Target, a DUF3846 domain-containing protein: MNDSKIKVLLVEPEKYPKEIVIDDSLEAMQEVVGGDIEEYMPYDDDVAIICNEEGKMRGLPLNRAVYVQDNDKKEMVDIICGKFFICYAPPESESFQSLPDDMMKKYKEQFKYPERFSKDVGGNIVAEPFKPKSKDYER

Starting antibody Fv: VH: EVQLVQSGAEVKKPGSSVKVSCKASGYTFTKYVIHWVRQAPGQGLEWIGEIITLNGNTNYNQKFKDRATLTVDKSTSTAYMELSSLRSEDTAVYYCARSELPFEFLKSFDIWGQGTLVTVSS VL: DIQMTQSPSSVSASVGDRVTITCKASQGVYKQLAWYQQKPGKSPKLLIYAANLIISGVPSRFSDSGSGTDFTLTISSLQPEDFATYFCQQIYSHPWTFGGGTKVEIK

Co-folded model of the target and the binder:
């Protein structure tokens, strides 16, 4: 019986990220994101962002911006729509794994604050961190 | 300042062609899609087509496919719409507008030109 | 083509009123819908796209709701400057089609 669970970092629109435990199964991952999953690996770490494959097409809420270093500048290269989670995805493994404690701490800090998205007067997309209202007790 | 500035009003005879220009300024032209939309007097909005400014690829509303031609000149940051075989029902204000290319899922038209009145009369 | 049906075609309201405009798509478009404001003699102006994307210069009294086929634009407290025609647009599939418009008149 392969009844395994993995520890991942859940990131939801307008909420602080939180550590959760899910079954190591496609079905559990699909339930978290609300549909078929998409794997996105924009970072140098062996971590994967697992998000809804149709999140953009469905118009799910803008969640977090993704930035990459381009020489000496950070550039916004994507915006993830809807819920996502971060797991460990080493190249030698065919399955996603629990996020190691050091990666959990790193990405929990990176995604600490939810982001509010706006178009400025020039039409540029700006993502600004904010602290959600006190009724939202998840941190 | 981000803006799209269109060429001036035109009066045309039936059967002729019109070419409207749309000059972009204040942003990187090749990062956006340019759309063309028309509005007949007292009527709603009708999408004509779009052009991906980076590579010139176009998509047309089937209604206009045989008569409309969209082009860009990247060196001058200018988009053009040519409509041929004009009829009186083509009398309308023609707008250019942009949508964001790097985030293709953000397809709303966030900046519009001022419009160009094209009048087709005998 | 996806047909967009707006209602009402016009509404007359007082300053401070709550105004609701509806838009129905002939088939599901998820949340791929935008709202525009057009004042007489002017080009359209984007008001709302994606529920949590703030458009600079658009007052917070404008909000939208809906998914699939049924959508609403709400003006929570109508102001004199809100006299305009409002259009919805589906941006789910080509051709990008617009609703017929709703004219809001201030008394």
């Amino acid at each position: 019986m392969n009844d395994s669970k993995i520890k991942v970092l859940l990131v939801e629109p307008e909420k602080y990220p939180k550590e959760i435990v899910i079954d190591d199964s496609l079905e559990a991952m699909q339930e978290v994101v609300g549909g078929d999953i998409e794997e996105y690996m924009p970072y140098d770490d062996d971590v994967a962002i697992i998000c809804n494959e149709e999140g953009k097409m469905r118009g799910l809420p803008l969640n977090r911006a993704v930035y990459v270093q381009d020489n000496d500048k950070k550039e916004m290269v994507d915006i993830i729509c809807g819920k996502f989670f971060i797991c460990y995805a080493p190249p030698e493994s065919e399955s996603f794994q629990s996020l190691p404690d050091d990666m959990m701490k790193k990405y929990k800090e990176q995604f600490k604050y939810p982001e509010r998205f706006s178009k400025d007067v020039g039409g540029n997309i700006v993502a600004e961190p904010f602290k959600p209202k006190s009724k939202d007790y998840e941190r | 300042e981000v803006q799209l500035v269109q060429s001036g009003a035109e009066v045309k005879k039936p059967g002729s062609s019109v070419k409207v220009s749309c000059k972009a300024s204040g942003y990187t032209f090749t990062k956006y899609v340019i759309h063309w939309v028309r509005q007949a007097p007292g009527q709603g909005l009708e999408w004509i087509g779009e052009i991906i400014t980076l590579n010139g690829n176009t998509n047309y509303n089937q209604k206009f496919k045989d008569r409309a031609t969209l082009t860009v000149d990247k060196s001058t940051s200018t988009a053009y719409m040519e409509l041929s075989s004009l009829r009186s029902e083509d009398t309308a204000v023609y707008y250019c507008a942009r949508s964001e290319l790097p985030f293709e899922f953000l397809k709303s038209f966030d900046i519009w030109g001022q419009g160009t009145l094209v009048t087709v009369s005998s | 083509d996806i047909q967009m049906t707006q209602s009402p075609s016009s509404v007359s309201a007082s300053v401070g009123d709550r105004v609701t405009i509806t838009c129905k798509a002939s088939q599901g478009v998820y949340k791929q819908l935008a709202w525009y404001q057009q004042k007489p003699g002017k080009s359209p102006k984007l008001l709302i796209y994606a529920a949590n994307l703030i458009i600079s210069g658009v007052p917070s009294r404008f909000s939208d709701s809906g998914s699939g086929t049924d959508f609403t634009l709400t003006i929570s407290s109508l102001q004199p400057e809100d006299f305009a025609t409002y259009f919805c647009q589906q941006i789910y599939s080509h051709p990008w089609t617009f609703g017929g418009g709703t004219k809001v008149e201030i008394k």

HC and LC mark the antibody's heavy and light chains, and residues without a prefix belong to the target. Numbering is sequential along each chain. All structures and binding effects here are computed predictions rather than measurements.

The site has three parts. LC CDR1 meets the helical stretch at K56, M57 and R58. LC CDR2 lies over P61 and L62 and pairs its backbone with the strand carrying F117 and K119. HC CDR3 sets hydrophobic side chains against a surface that includes M76, I79, C81 and I125, while HC E100 and HC D110 form salt bridges with K119.

## Mutant 1: HC L106V/LC Y92P

Relative to the starting design, HC L106V/LC Y92P makes the predicted interaction much weaker. In the two CDR3 loops, HC L106 originally rests against I125 and LC Y92 against M57. The mutant cannot be placed reliably on the target. Valine has less reach, and proline removes an aromatic ring while constraining the backbone, so either substitution could be responsible. Neither is kept.

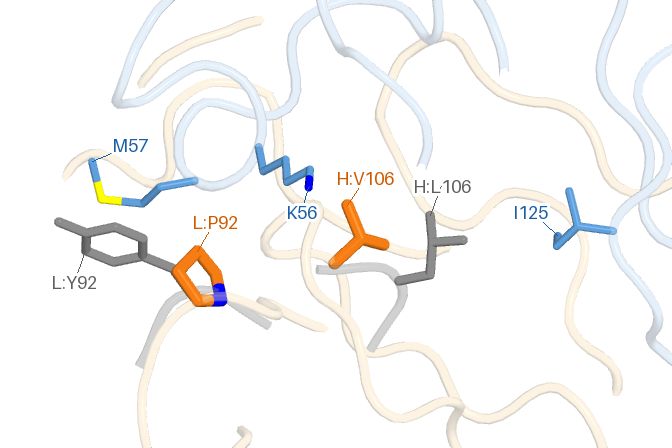
HC L106V/LC Y92P overlaid on the earlier pose, with old side chains gray, new ones orange, and target K56, M57 and I125 blue. These views use one predicted model apiece and draw its polar contacts as dashes; some don't hold up in repeat predictions, and the text doesn't count them.

## Mutant 2: LC Q32F

The predicted effect of LC Q32F on binding is strongly negative. The CDR1 glutamine hydrogen-bonds to the backbone of K56 and M57 and lies against M57. With phenylalanine, no dependable binding geometry emerges. A bulky ring with no donor or acceptor probably cannot stand in for the amide, and glutamine stays.

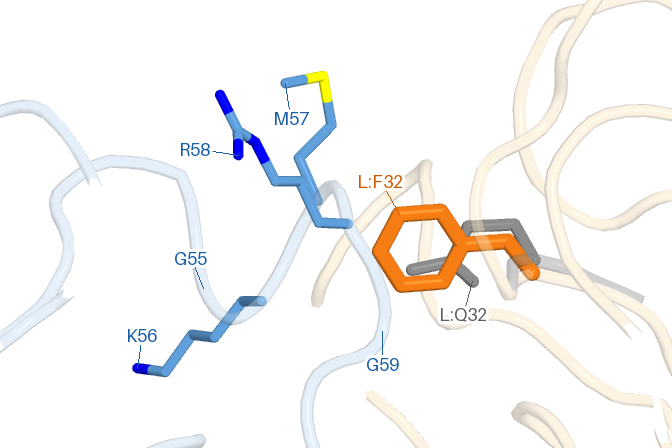
LC Q32F overlaid on the earlier pose, beside target G55 through G59.

## Mutant 3: HC F105Y

Benchmarked against the running best, HC F105Y ranks lower for predicted binding. The CDR3 phenylalanine sits against K56, L62 and C81. Tyrosine keeps K56 and gains a hydrogen bond to D78, but leaves L62 and C81. Elsewhere, HC R98 loses its bond to the G122 backbone, HC F103 loses I79, and LC L53 loses I125. Accommodating the hydroxyl seems to cost more in packing than the new bond repays, and the mutant is dropped.

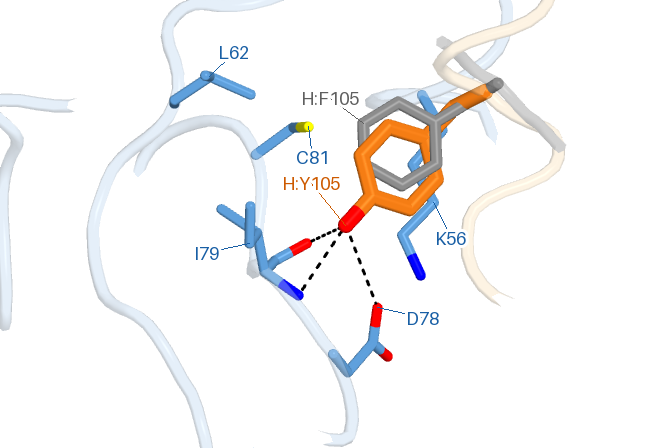
HC F105Y among target K56, L62, D78, I79 and C81.

## Mutant 4: LC K31Q

LC K31Q leaves the modelled interaction about as strong as that of the running best. At this CDR1 position, both residues touch G59 and make a main-chain hydrogen bond with the R58 backbone. That bond needs no particular side chain, which may explain the tolerance. Lysine is retained.

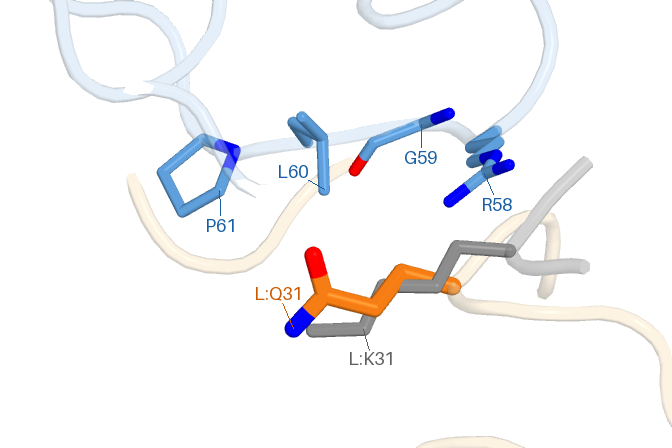
LC K31Q near target R58, G59, L60 and P61.

## Mutant 5: LC Y30M

The computed effect of LC Y30M on binding is negative. The CDR1 tyrosine leans on R58, whereas the mutant's placement is uncertain. A flat ring plausibly supports an arginine better than flexible methionine does. The running best is unchanged.

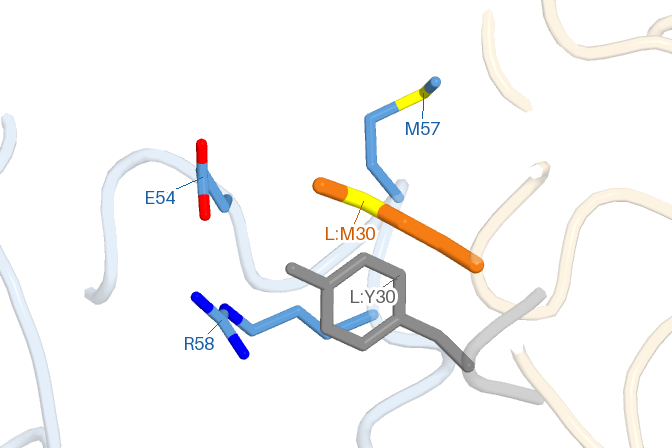
LC Y30M with target E54, M57 and R58.

## Mutant 6: LC K31Y/LC N52F

Against the running best, LC K31Y/LC N52F ranks far lower for predicted binding. Beforehand, LC K31 contacts R58 and G59, while LC N52 in CDR2 covers P61 and L62 and hydrogen-bonds to the L62 backbone. The mutant gives no trustworthy complex. The added rings may crowd this loop, and phenylalanine lacks the polar amide, but the two effects cannot be separated. Both substitutions are discarded.

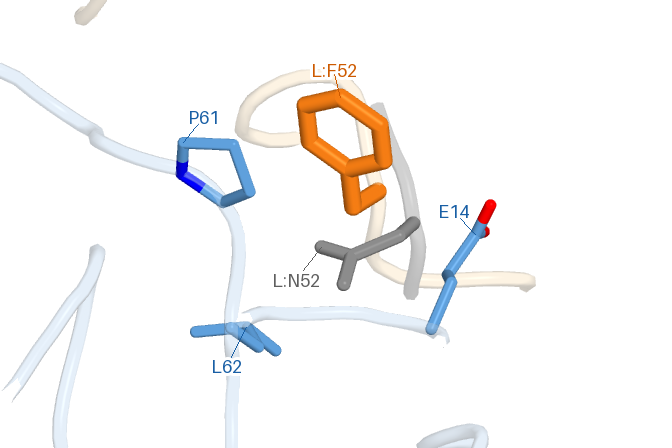
LC N52F beside target E14, P61 and L62.

## Mutant 7: HC R98S/LC N52V

Relative to the running best, HC R98S/LC N52V weakens the predicted interaction. At the base of CDR3, HC S98 lacks the arginine's bond to the G122 backbone and makes no lasting contact. LC V52 still touches L62 but gives up P61 and the hydrogen bond.

The changes spread. HC L106 and HC S108 gain hydrogen bonds to K119 and HC D110 reaches G123, while the HC E100 salt bridge and the LC K31 bond to R58 disappear. The gains apparently fall short of the losses, though neither substitution can be singled out. The pair is set aside.

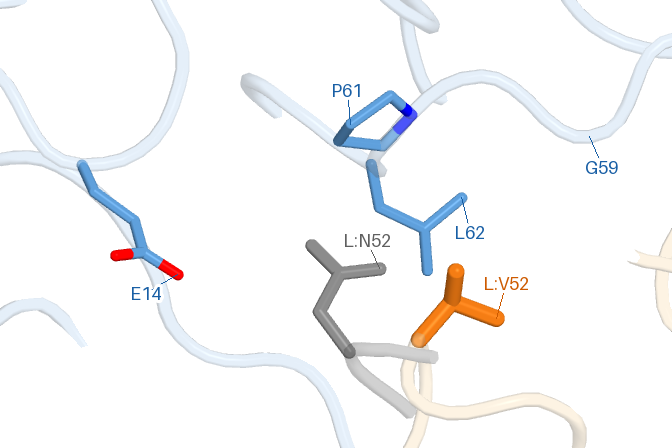
LC N52V with target E14, G59, P61 and L62.

## Mutant 8: LC V29I/LC N52G

The effect of LC V29I/LC N52G on binding is predicted to be negative. LC V29 in CDR1 has no consistent target contact, LC N52 engages P61 and L62, and the mutant's contacts cannot be assigned with confidence. Glycine removes a side chain and may loosen CDR2, while isoleucine could disturb CDR1 indirectly. The starting design remains the running best.

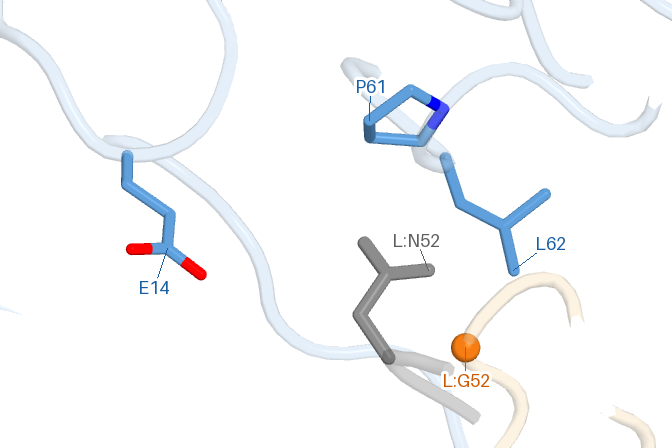
LC N52G near target E14, P61 and L62.

## Mutant 9: LC A51Y

Benchmarked against the running best, LC A51Y ranks higher for predicted binding. The CDR2 alanine makes no persistent contact. Tyrosine reaches K56, G59, L62 and C81 and hydrogen-bonds to the K56 backbone. It appears to fill unused space with its ring while finding a polar partner, outweighing the loss of LC K31's contacts with R58 and G59. LC A51Y is carried forward.

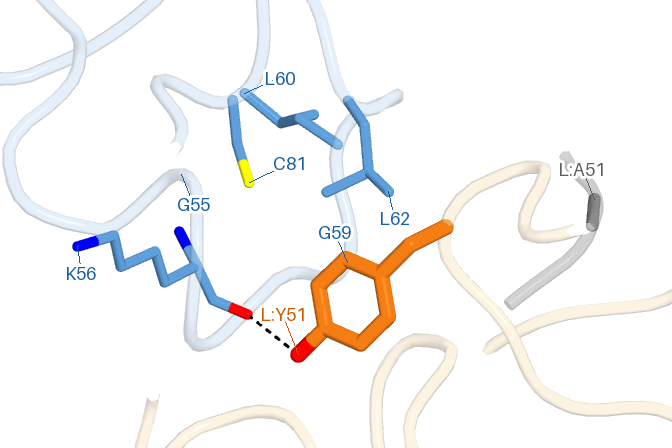
LC A51Y, with the old binder overlaid on the new pose, among target K56, G59, L62 and C81.

## Mutant 10: LC Q32Y

Relative to the new running best, LC Q32Y makes the modelled interaction much weaker. Where glutamine bonds to the backbone of K56 and M57, tyrosine yields no reliable pose. As phenylalanine fares similarly, a hydroxyl does not seem to rescue a ring here, and the amide's size and geometry probably both matter. Glutamine is kept.

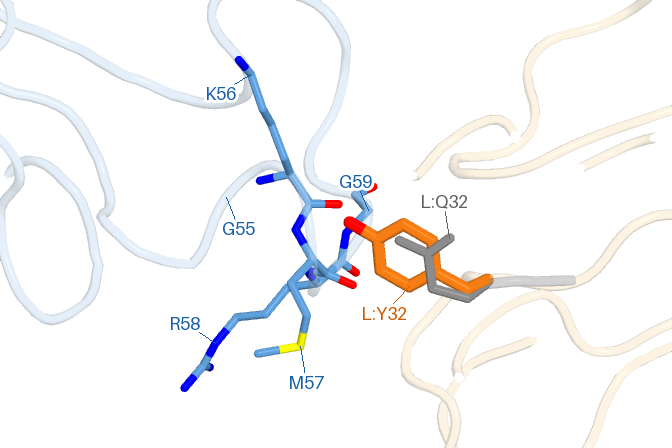
LC Q32Y overlaid on the earlier pose, beside target G55 through G59.

## Mutant 11: HC F105E

The computed effect of HC F105E on binding is strongly negative. It removes the ring that meets K56, L62 and C81, and the resulting complex is too uncertain to read. Although K56 offers a positive charge, putting a carboxylate beside L62 and C81 likely carries a steep desolvation cost. Phenylalanine stays.

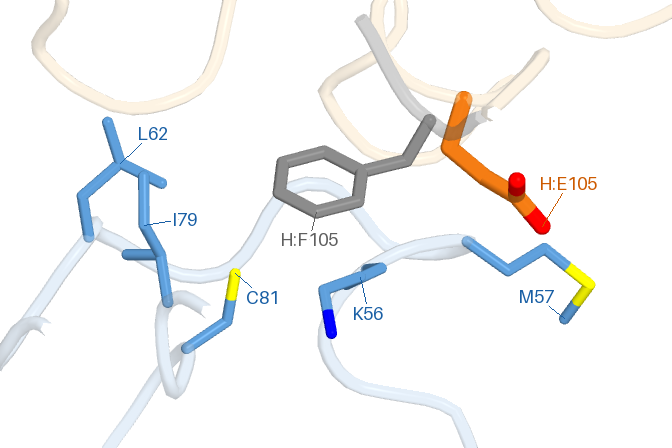
HC F105E among target K56, M57, L62, I79 and C81.

## Mutant 12: HC P102E

Compared with the running best, HC P102E ranks higher for predicted binding. The CDR3 proline has no stable target contact, and the glutamate lies near E75, a like charge that would ordinarily repel it. Elsewhere, LC K31 regains G59 and LC S56 picks up V121. The local contacts do not explain the gain, although releasing proline's backbone constraint might help the loop settle. HC P102E joins LC A51Y.

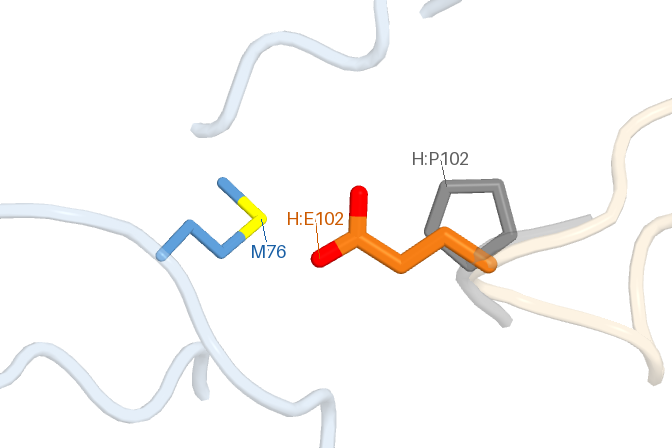
HC P102E with target M76.

## Mutant 13: HC R98T/HC L106I

Relative to the running best, HC R98T/HC L106I strengthens the predicted interaction. Threonine gives up the arginine's bond to G122 without making a steady contact of its own, while isoleucine keeps leucine's contact with I125. HC F103 now also reaches I125, and HC D110 settles against K119 and G123. Meanwhile, LC N52 loses its packing and bond with L62, and LC S56 loses V121.

A closer fit of HC CDR3 may account for the gain, but neither substitution is tested alone. Both are carried forward.

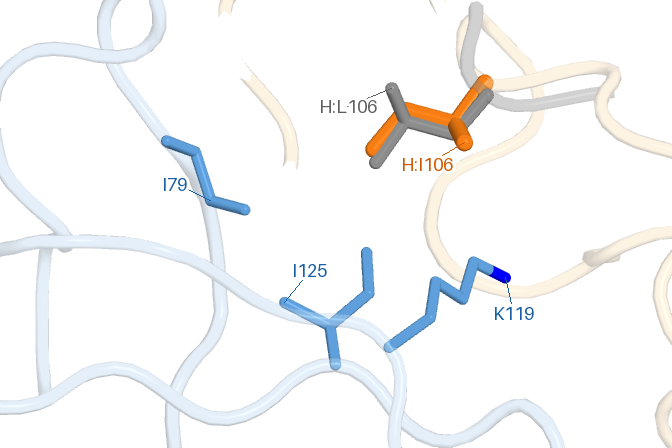
HC L106I near target I79, K119 and I125.

## Mutant 14: LC Y51V

The predicted effect of LC Y51V on binding is negative. Valine preserves the contacts with G59 and L62, including a main-chain hydrogen bond to L62 that tyrosine also makes at this stage. It loses C81 and both the packing and the bond with K56. LC N52 recovers L62 and HC F105 gains I79, while HC I106 leaves I125. Like alanine, valine seems too short to span this space, so tyrosine is retained.

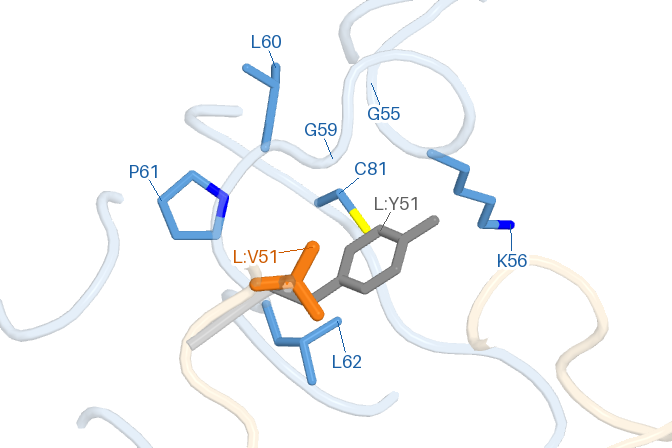
LC Y51V among target K56, G59, L62 and C81.

## Final design

The overall best carries HC R98T/HC P102E/HC L106I/LC A51Y. It ranks far above the start for predicted binding, and its interface is modelled with confidence.

Final sequence: VH: EVQLVQSGAEVKKPGSSVKVSCKASGYTFTKYVIHWVRQAPGQGLEWIGEIITLNGNTNYNQKFKDRATLTVDKSTSTAYMELSSLRSEDTAVYYCATSELEFEFIKSFDIWGQGTLVTVSS VL: DIQMTQSPSSVSASVGDRVTITCKASQGVYKQLAWYQQKPGKSPKLLIYAYNLIISGVPSRFSDSGSGTDFTLTISSLQPEDFATYFCQQIYSHPWTFGGGTKVEIK

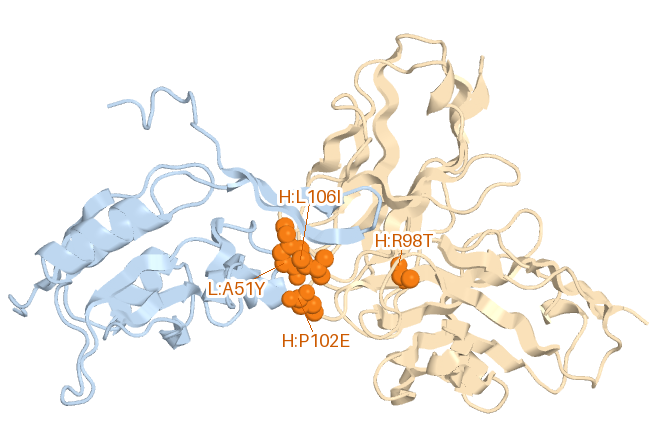
The whole final complex, with the target pale blue, the binder pale orange, and side chains that differ from the start as orange spheres.

## What this target wants

The predictions favor aromatic packing around K56, L62 and C81. LC 51 does best with tyrosine, which also bonds to the target backbone, while HC 105 prefers phenylalanine to tyrosine or glutamate. Along the helix, they favor the amide of LC Q32 and the ring of LC Y30, whereas LC 31 accepts lysine or glutamine.

HC F103 and HC I106 provide hydrophobic cover around I125. K119 is held by acidic HC E100 and HC D110 and by the backbones of LC I54 and LC S56, although these four positions are never varied. Glutamate is favored over proline at HC 102 for unclear reasons, and HC T98 and HC I106 are supported only as a pair.

The predictions argue against aromatic rings at LC 32, small side chains at LC 51 and added polarity at HC 105. Replacing LC N52 or LC Y92 also calls for caution, though that evidence comes only from double mutants.